# Nanobody variants against a CHC2-type zinc finger protein

The target was the zinc finger CHC2-type domain-containing protein of Prevotella sp. HMSC073D09.

Target sequence, possibly a single domain: MTLDEIKAISIKDYLGSMSIYPIKNYGYYGMYKSPFRNEHTPSFKVDYNQNLWYDFALDEGGSLIDLVMKLHRDIQ

Starting nanobody, numbered sequentially along the chain: QVQLQESGGGLEQPGGSLRLSCATSGVLVSEYDMGWYRQAPGKQRELVATFFTNGVTSYADFVEGRFTISRDNAKNTVYLQMNGLRPEDTAVYYCHANRLSTALGGVNHYWGQGTQVTVSS

Backbone model:
């Protein structure tokens, strides 16, 4: 699997495989409760067109690879 | 050069009102998710409100309907109307812009310098 093929893996589908779904969808993006913490108001954006995420509370974002690596570090 | 310049902070009485402005240059506010954050002494910075590029707004729970974020594309400015002010709203308020783009290397974000809001008791 090439780097380009990995980059094409959808963040939405990855999160869905973990039963993580958007609280609200607004067409090209969805708002989620952050997978990094418990929160009431969703502050985690997934841009479906860019296939990027942004956590407003952390002021951090990135690709699927960045998301997977951050979740792996938080589990350990 | 991107600049986010906040103004409109000051000293108010409980129940009073302030209107914060974020005059922006170097980027178009219509192309960014624009936000207000606040930080009180000894506390972590927290999100107050967001105005998404598509016009959707979102507010932290503690806002409780008292604040309104708005965007004026012609003036390239974002506002935070603050009503029903309480002493716990005392903080430095920061304007923030973010945009996601693979062409920009992922996250492109900017911070303003902050404006002090003080609500006396």
């Amino acid at each position: 699997m090439t780097l380009d093929e990995i980059k094409a893996i959808s963040i939405k589908d990855y999160l869905g495989s973990m039963s993580i779904y958007p609280i609200k969808n607004y067409g090209y993006y969805g708002m989620y409760k952050s997978p990094f913490r418990n929160e009431h108001t969703p502050s985690f954006k997934v841009d479906y067109n860019q296939n990027l995420w942004y956590d407003f509370a952390l002021d951090e974002g990135g690709s699927l690879i960045d998301l997977v690596m951050k979740l792996h570090r938080d589990i350990q | 050069q991107v600049q986010l310049q906040e103004s409109g902070g000051g000293l108010e009485q409980p129940g009073g009102s302030l209107r914060l402005s974020c005059a922006t240059s170097g980027v178009l506010v219509s192309e960014y998710d624009m936000g207000w954050y606040r930080q009180a002494p000894g506390k972590q910075r927290e999100l107050v409100a967001t105005f998404f590029t598509n016009g959707v707004t979102s507010y932290a729970d503690f806002v409780e309907g008292r604040f309104t974020i708005s965007r004026d594309n012609a003036k390239n400015t974002v506002y935070l109307q603050m009503n029903g002010l309480r002493p716990e709203d005392t903080a430095v308020y920061y304007c923030h812009a973010n945009r996601l783009s693979t062409a920009l290397g992922g996250v492109n974000h900017y911070w303003g310098q902050g404006t002090q809001v003080t609500v006396s008791s």

All structures and outcomes below came from computational prediction, and none was measured in a laboratory.

## CDR3 and the neighboring loops

Mutating binder histidine 96 to alanine and serine 101 to tyrosine greatly decreased predicted affinity relative to the starting design, the initial baseline. His96 had hydrogen-bonded to target Tyr54 and Asp59, which alanine's methyl group cannot do, while Ser101 had only grazed the target. The variant could not be placed reliably, and the mutations' effects could not be separated.

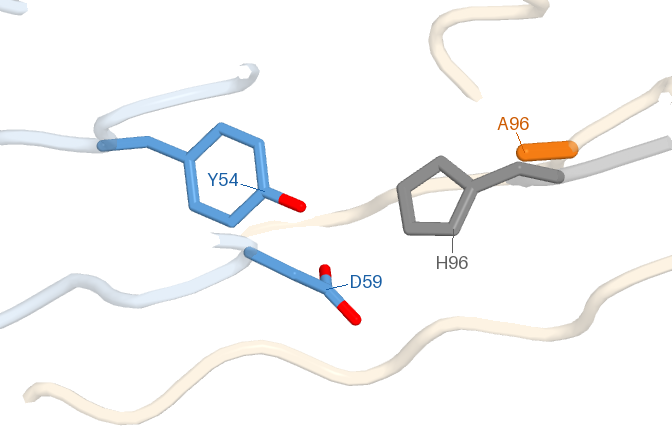
Histidine 96 to alanine near target Tyr54 and Asp59, with the old side chain gray, the new one orange and target residues blue. Dashes in these pictures mark polar contacts in a single prediction; the text goes by what most predictions agree on, which may be fewer bonds.

Changing aspartate 33 to alanine and valine 56 to glutamate also gave a far poorer predicted binder, with no dependable binding geometry. Binder Asp33 had formed a salt bridge with target Lys45, and Val56 had rested against target Tyr26. Either the missing ion pair or a charge replacing a nonpolar contact could have been responsible.

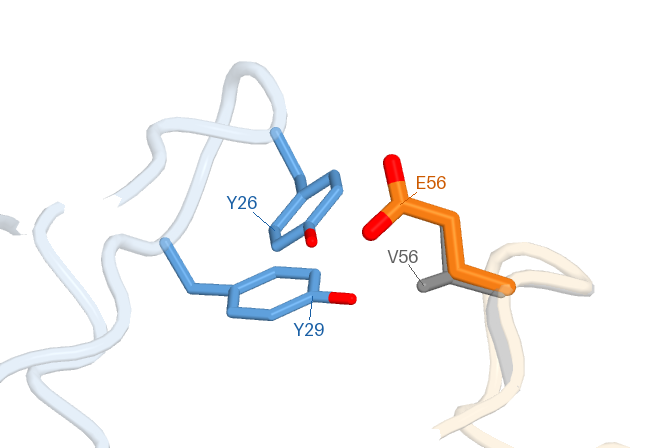
Valine 56 to glutamate, overlaid on the baseline's pose, with target Tyr26 and Tyr29.

The variant combining asparagine 98 to leucine with histidine 109 to serine ranked higher and became the baseline. Binder Leu98 kept the contact with target Tyr54 and also reached Phe56, while Ser109 preserved a hydrogen bond to target Asp59. Leucine plausibly suited these aromatic rings better than a polar amide, although it was not tested alone. The gain came despite lost hydrogen bonds from binder Asp61 to target His40 and from binder His96 to target Asp59.

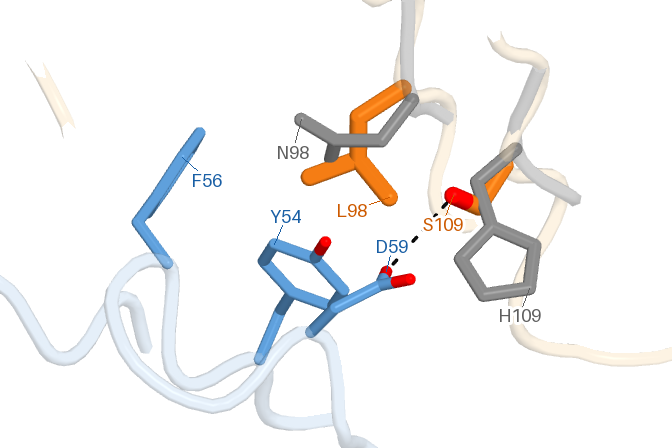
Asparagine 98 to leucine and histidine 109 to serine, with target Tyr54, Phe56 and Asp59.

Tyrosine 59 to alanine, together with serine 101 to proline, was expected to hurt badly. Binder Tyr59 had merely brushed target Thr41, as Ser101 had Gln50 and Leu52, so contacts did not explain why no convincing complex emerged. Proline may have distorted the CDR3 backbone.

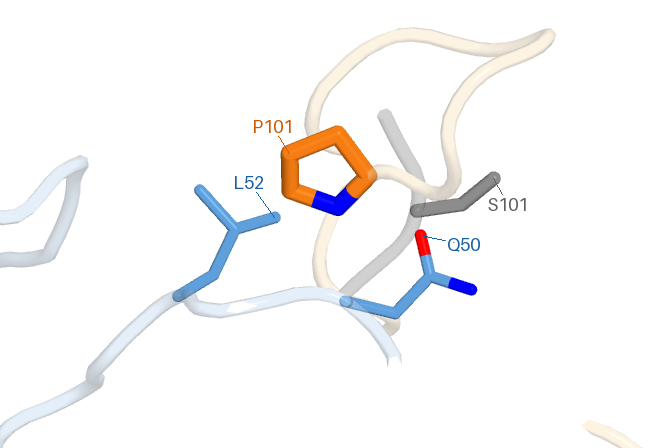
Serine 101 to proline, overlaid on the baseline's pose, with target Gln50 and Leu52.

With leucine 98 changed to tyrosine and serine 101 to asparagine, the nanobody ranked far lower. Its placement was too uncertain to assign contacts. A bulky phenol may have fitted poorly where binder Leu98 had lain against target Tyr54 and Phe56, though Asn101 could also have contributed.

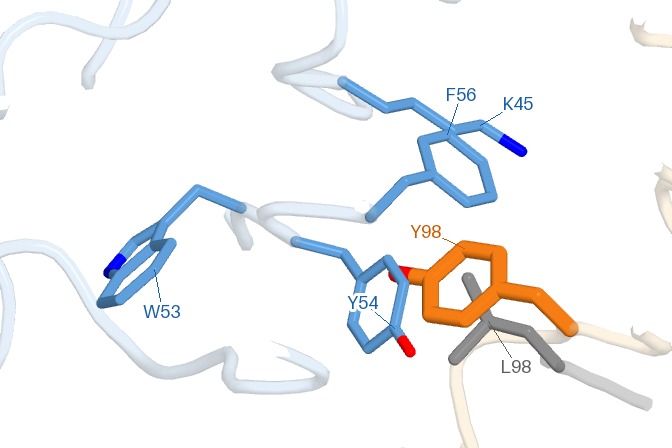
Leucine 98 to tyrosine, with target Lys45, Trp53, Tyr54 and Phe56.

## The contacts around target Lys45 and Gln50

Predicted affinity fell sharply when aspartate 33 was mutated to proline and leucine 100 to glutamate. Binder Pro33 still touched target Phe56 but could not pair with Lys45. Glu100 took over that salt bridge, yet sat near the like charge of target Asp47 and gave up leucine's packing against Asp47, Leu52 and Tyr54. Binder Thr102 also lost its hydrogen bonds to target Gln50. Relocating the salt bridge apparently did not compensate.

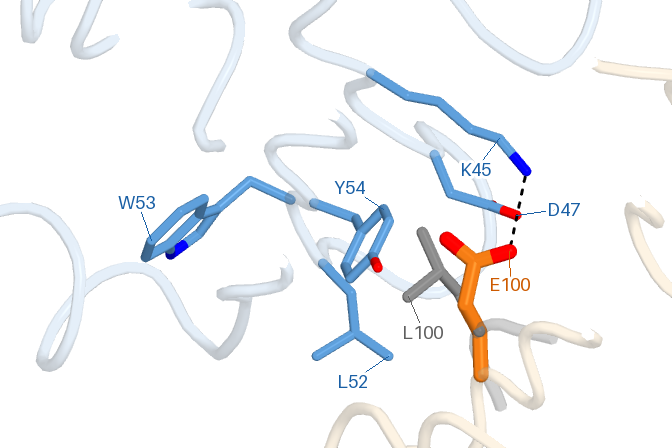
Leucine 100 to glutamate, with target Lys45, Asp47, Leu52, Trp53 and Tyr54.

Threonine 53 to aspartate and threonine 102 to valine produced a better predicted binder, and both were carried into the new baseline. Binder Asp53 retained the hydrogen bond to target Tyr28 and added packing against it. Val102 gave up threonine's side-chain hydrogen bond to target Gln50 but kept the backbone one, and lay against both Gln50 and Leu52. Binder Asp61 also regained its bond to target His40. Closer packing at either mutated site may have accounted for the improvement.

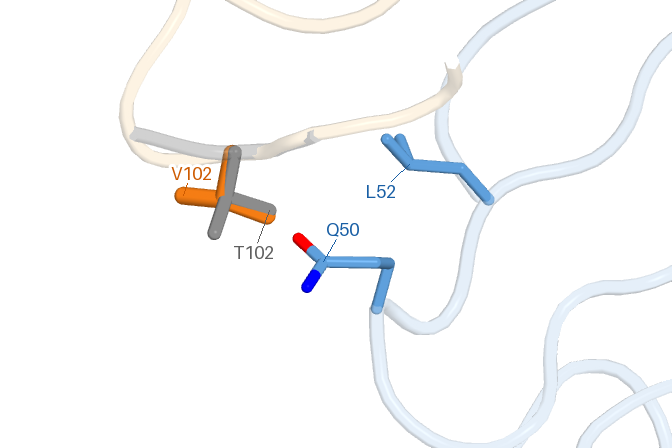
Threonine 102 to valine, with target Gln50 and Leu52.

Mutating tyrosine 59 to arginine and serine 101 to glutamate left predicted affinity about the same, and the baseline stood. Binder Arg59 remained marginal to target Thr41, while Glu101 gained a hydrogen bond to target Gln50. At the edge of an interface, such a bond may offer little over bonding with water.

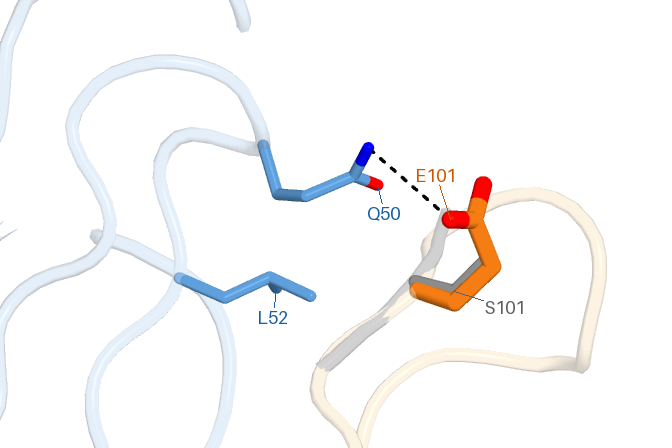
Serine 101 to glutamate, with target Gln50 and Leu52.

## The aromatic surface around target Tyr54 and Phe56

A variant with threonine 50 changed to valine and serine 109 to threonine ranked level with the baseline and was not adopted. Binder Val50 met target Phe56 as the similarly shaped threonine had. Thr109 exchanged the hydrogen bond to target Asp59 for packing against Tyr54, suggesting some latitude for these conservative changes.

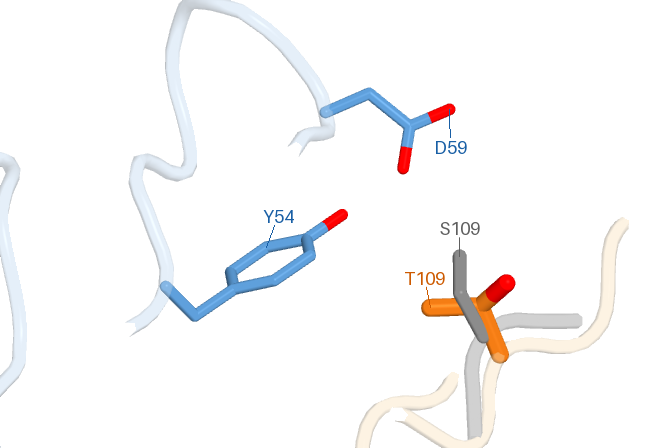
Serine 109 to threonine, with target Tyr54 and Asp59.

Histidine 96 to isoleucine, paired with leucine 100 to phenylalanine, made a much poorer predicted binder. Binder Phe100 kept leucine's contacts with target Asp47, Leu52, Trp53 and Tyr54 and extended to Lys45. Ile96, however, lost the hydrogen bond to target Tyr54 and hardly reached it, and binder Ser109 no longer bonded to target Asp59. The contacts pointed toward the loss of histidine, although crowding by phenylalanine could not be excluded.

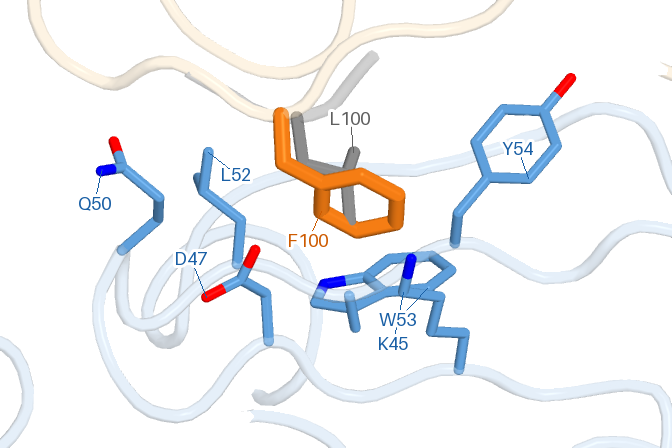
Leucine 100 to phenylalanine, with target Lys45, Asp47, Gln50, Leu52, Trp53 and Tyr54.

The combination of leucine 98 to tyrosine and leucine 100 to histidine ranked far lower. Binder Tyr98 still contacted target Tyr54 and Phe56. His100 gained a backbone hydrogen bond to target Gln50 but kept only Leu52 among leucine's packing partners, while binder Val102 lost its bond to Gln50 and its contact with Leu52. The larger, more polar pair seemed to have shifted the loop.

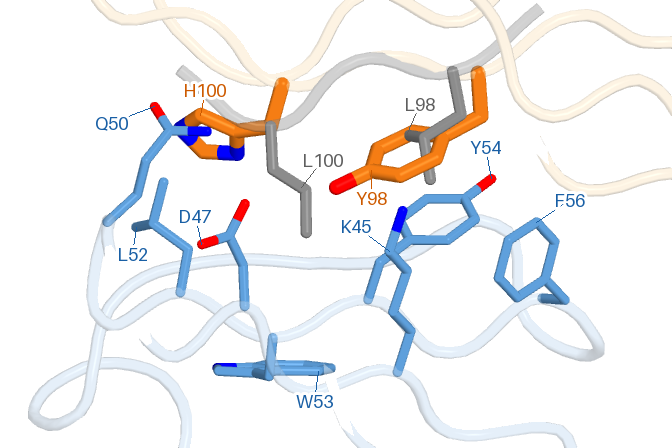
Leucine 98 to tyrosine and leucine 100 to histidine, with target Lys45, Asp47, Gln50, Leu52, Trp53, Tyr54 and Phe56.

Changing aspartate 33 to glutamate and returning aspartate 53 to threonine was expected to hurt severely. Binder Glu33 kept the salt bridge to target Lys45 and bonded to Tyr29, but left Phe56, as did binder Tyr37 and Thr50. Thr53 no longer held target Tyr28. Since earlier baselines had accommodated Thr53, the longer acid at position 33 was the likelier cause: charge alone appeared insufficient.

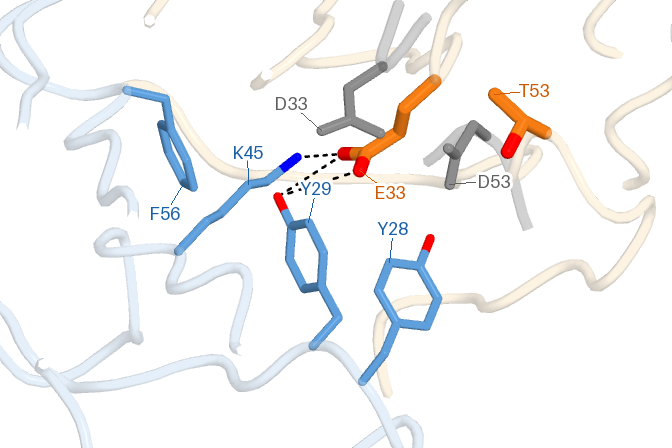
Aspartate 33 to glutamate and aspartate 53 to threonine, with target Tyr28, Tyr29, Lys45 and Phe56.

## CDR2 and the CDR3 loop

Serine 58 to glutamate with valine 102 to isoleucine made little difference to predicted affinity, so neither was retained. Binder Glu58, replacing a serine that scarcely met the target, formed a salt bridge with target Lys24 and a hydrogen bond with Tyr26. Ile102 kept the backbone bond to target Gln50 and the Leu52 contact. Packing against target Gln50 and Tyr28 was lost, perhaps offsetting the polar gains.

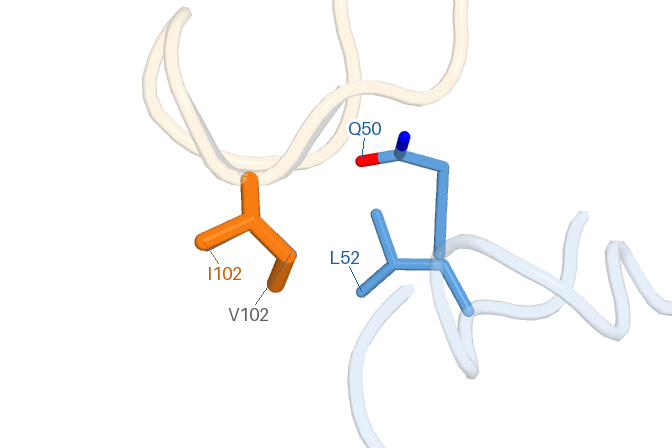
Valine 102 to isoleucine, with target Gln50 and Leu52.

Predicted affinity dropped steeply on mutating threonine 50 to valine and leucine 98 to aspartate, and no credible complex was obtained. Binder Val50 had been tolerated earlier, which implicated Asp98. Burying a carboxylate against target Tyr54 and Phe56 would probably cost hydration energy while sacrificing leucine's nonpolar contacts.

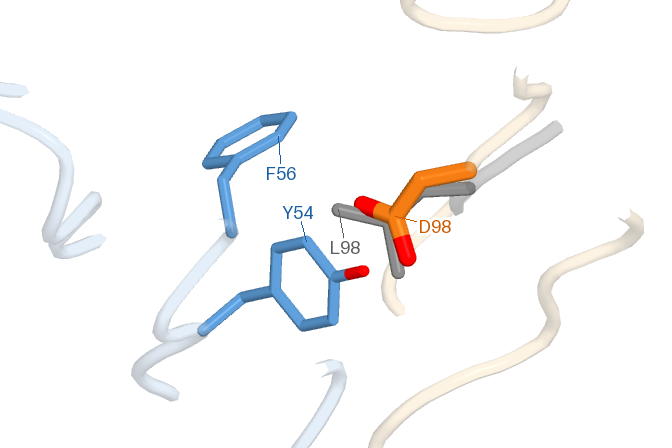
Leucine 98 to aspartate, with target Tyr54 and Phe56.

The variant carrying asparagine 54 to arginine and valine 102 to glycine ranked lower. Binder Arg54 bonded to the backbone of target Tyr26 instead of engaging Tyr29, with which binder Phe52 also lost contact. Gly102 maintained the backbone bond to target Gln50 but had no side chain to pack against Gln50 or Leu52. Either loss could have mattered.

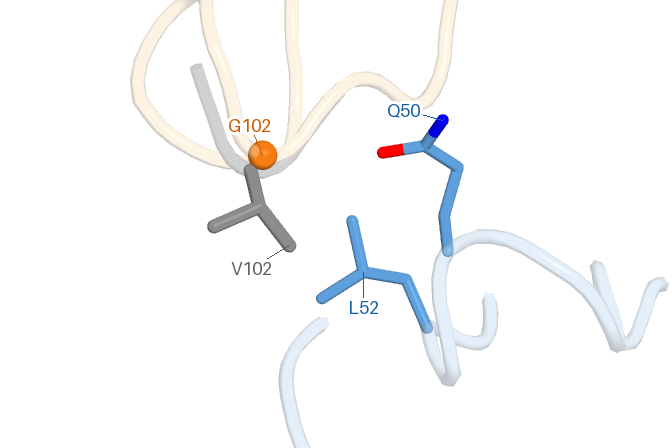
Valine 102 to glycine, with target Gln50 and Leu52.

Shortening leucine 98 to alanine and leucine 100 to alanine yielded a far poorer predicted binder. Binder Ala98 no longer reached target Phe56, and Ala100 packed only against target Leu52. New hydrogen bonds, from the Ala100 backbone to target Gln50 and from binder His96 to target Asp59, apparently could not replace the lost hydrophobic bulk.

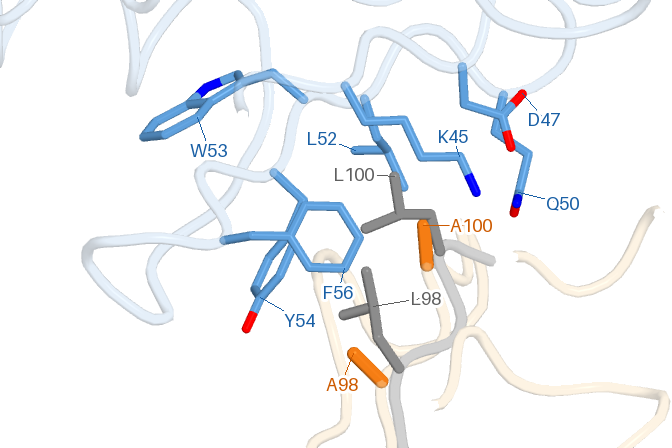
Leucine 98 to alanine and leucine 100 to alanine, with target Lys45, Asp47, Gln50, Leu52, Trp53, Tyr54 and Phe56.

Asparagine 54 to leucine and glycine 106 to asparagine were together expected neither to help nor to hurt, and the baseline was kept. Binder Leu54 traded its hydrogen bond to target Tyr29 for broader packing across Tyr26, Tyr28 and Tyr29, and Asn106 settled against target Leu52. Binder His96 lost its bond to target Tyr54, so gains and losses may have balanced.

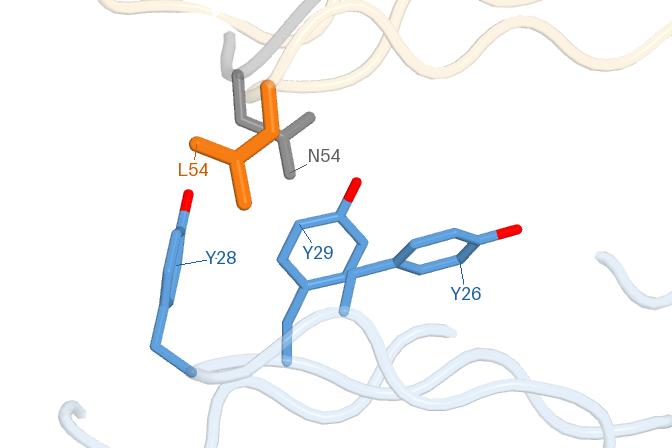
Asparagine 54 to leucine, with target Tyr26, Tyr28 and Tyr29.

## The preferred interface

The best design carried Asp53, Leu98, Val102 and Ser109. It ranked far higher than the starting nanobody, and its interface was predicted with confidence.

Its sequence was: QVQLQESGGGLEQPGGSLRLSCATSGVLVSEYDMGWYRQAPGKQRELVATFFDNGVTSYADFVEGRFTISRDNAKNTVYLQMNGLRPEDTAVYYCHALRLSVALGGVNSYWGQGTQVTVSS

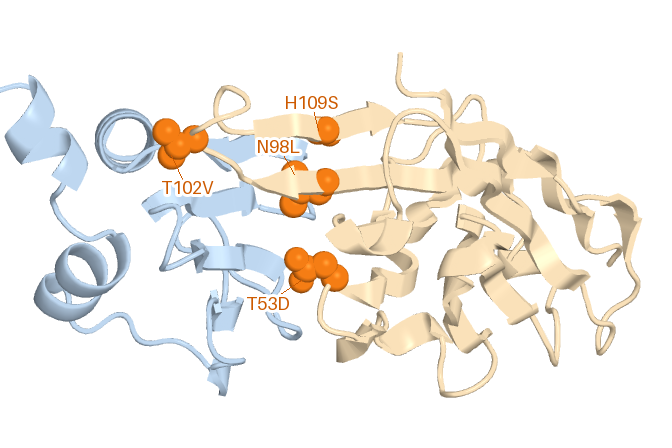
The whole final complex, with the target pale blue, the binder pale orange and side chains differing from the start as orange spheres.

Because mutations came in pairs, individual preferences remained inferences. The predictions favored medium-sized aliphatic side chains in CDR3: Leu98 against target Tyr54 and Phe56, Leu100 across target Asp47, Leu52, Trp53 and Tyr54, and valine or isoleucine at 102 beside target Leu52, with its backbone bonded to Gln50. Binder Tyr37, Thr50 and Phe52, the first and last of them aromatic, also surrounded target Phe56.

Around this core, the predictions favored a short acid at binder position 33 for target Lys45, histidine at 96 for target Tyr54, and a small hydroxyl-bearing residue at 109, near the bond between binder Trp111 and target Asp59. In CDR2, Asp53, asparagine or leucine at 54, and Val56 suited target Tyr26, Tyr28 and Tyr29. Added peripheral polar contacts brought no clear predicted gain. The changes to avoid, on these predictions, were replacing binder Asp33 or His96, stripping the side chain from 102, and making either central leucine charged, aromatic or small.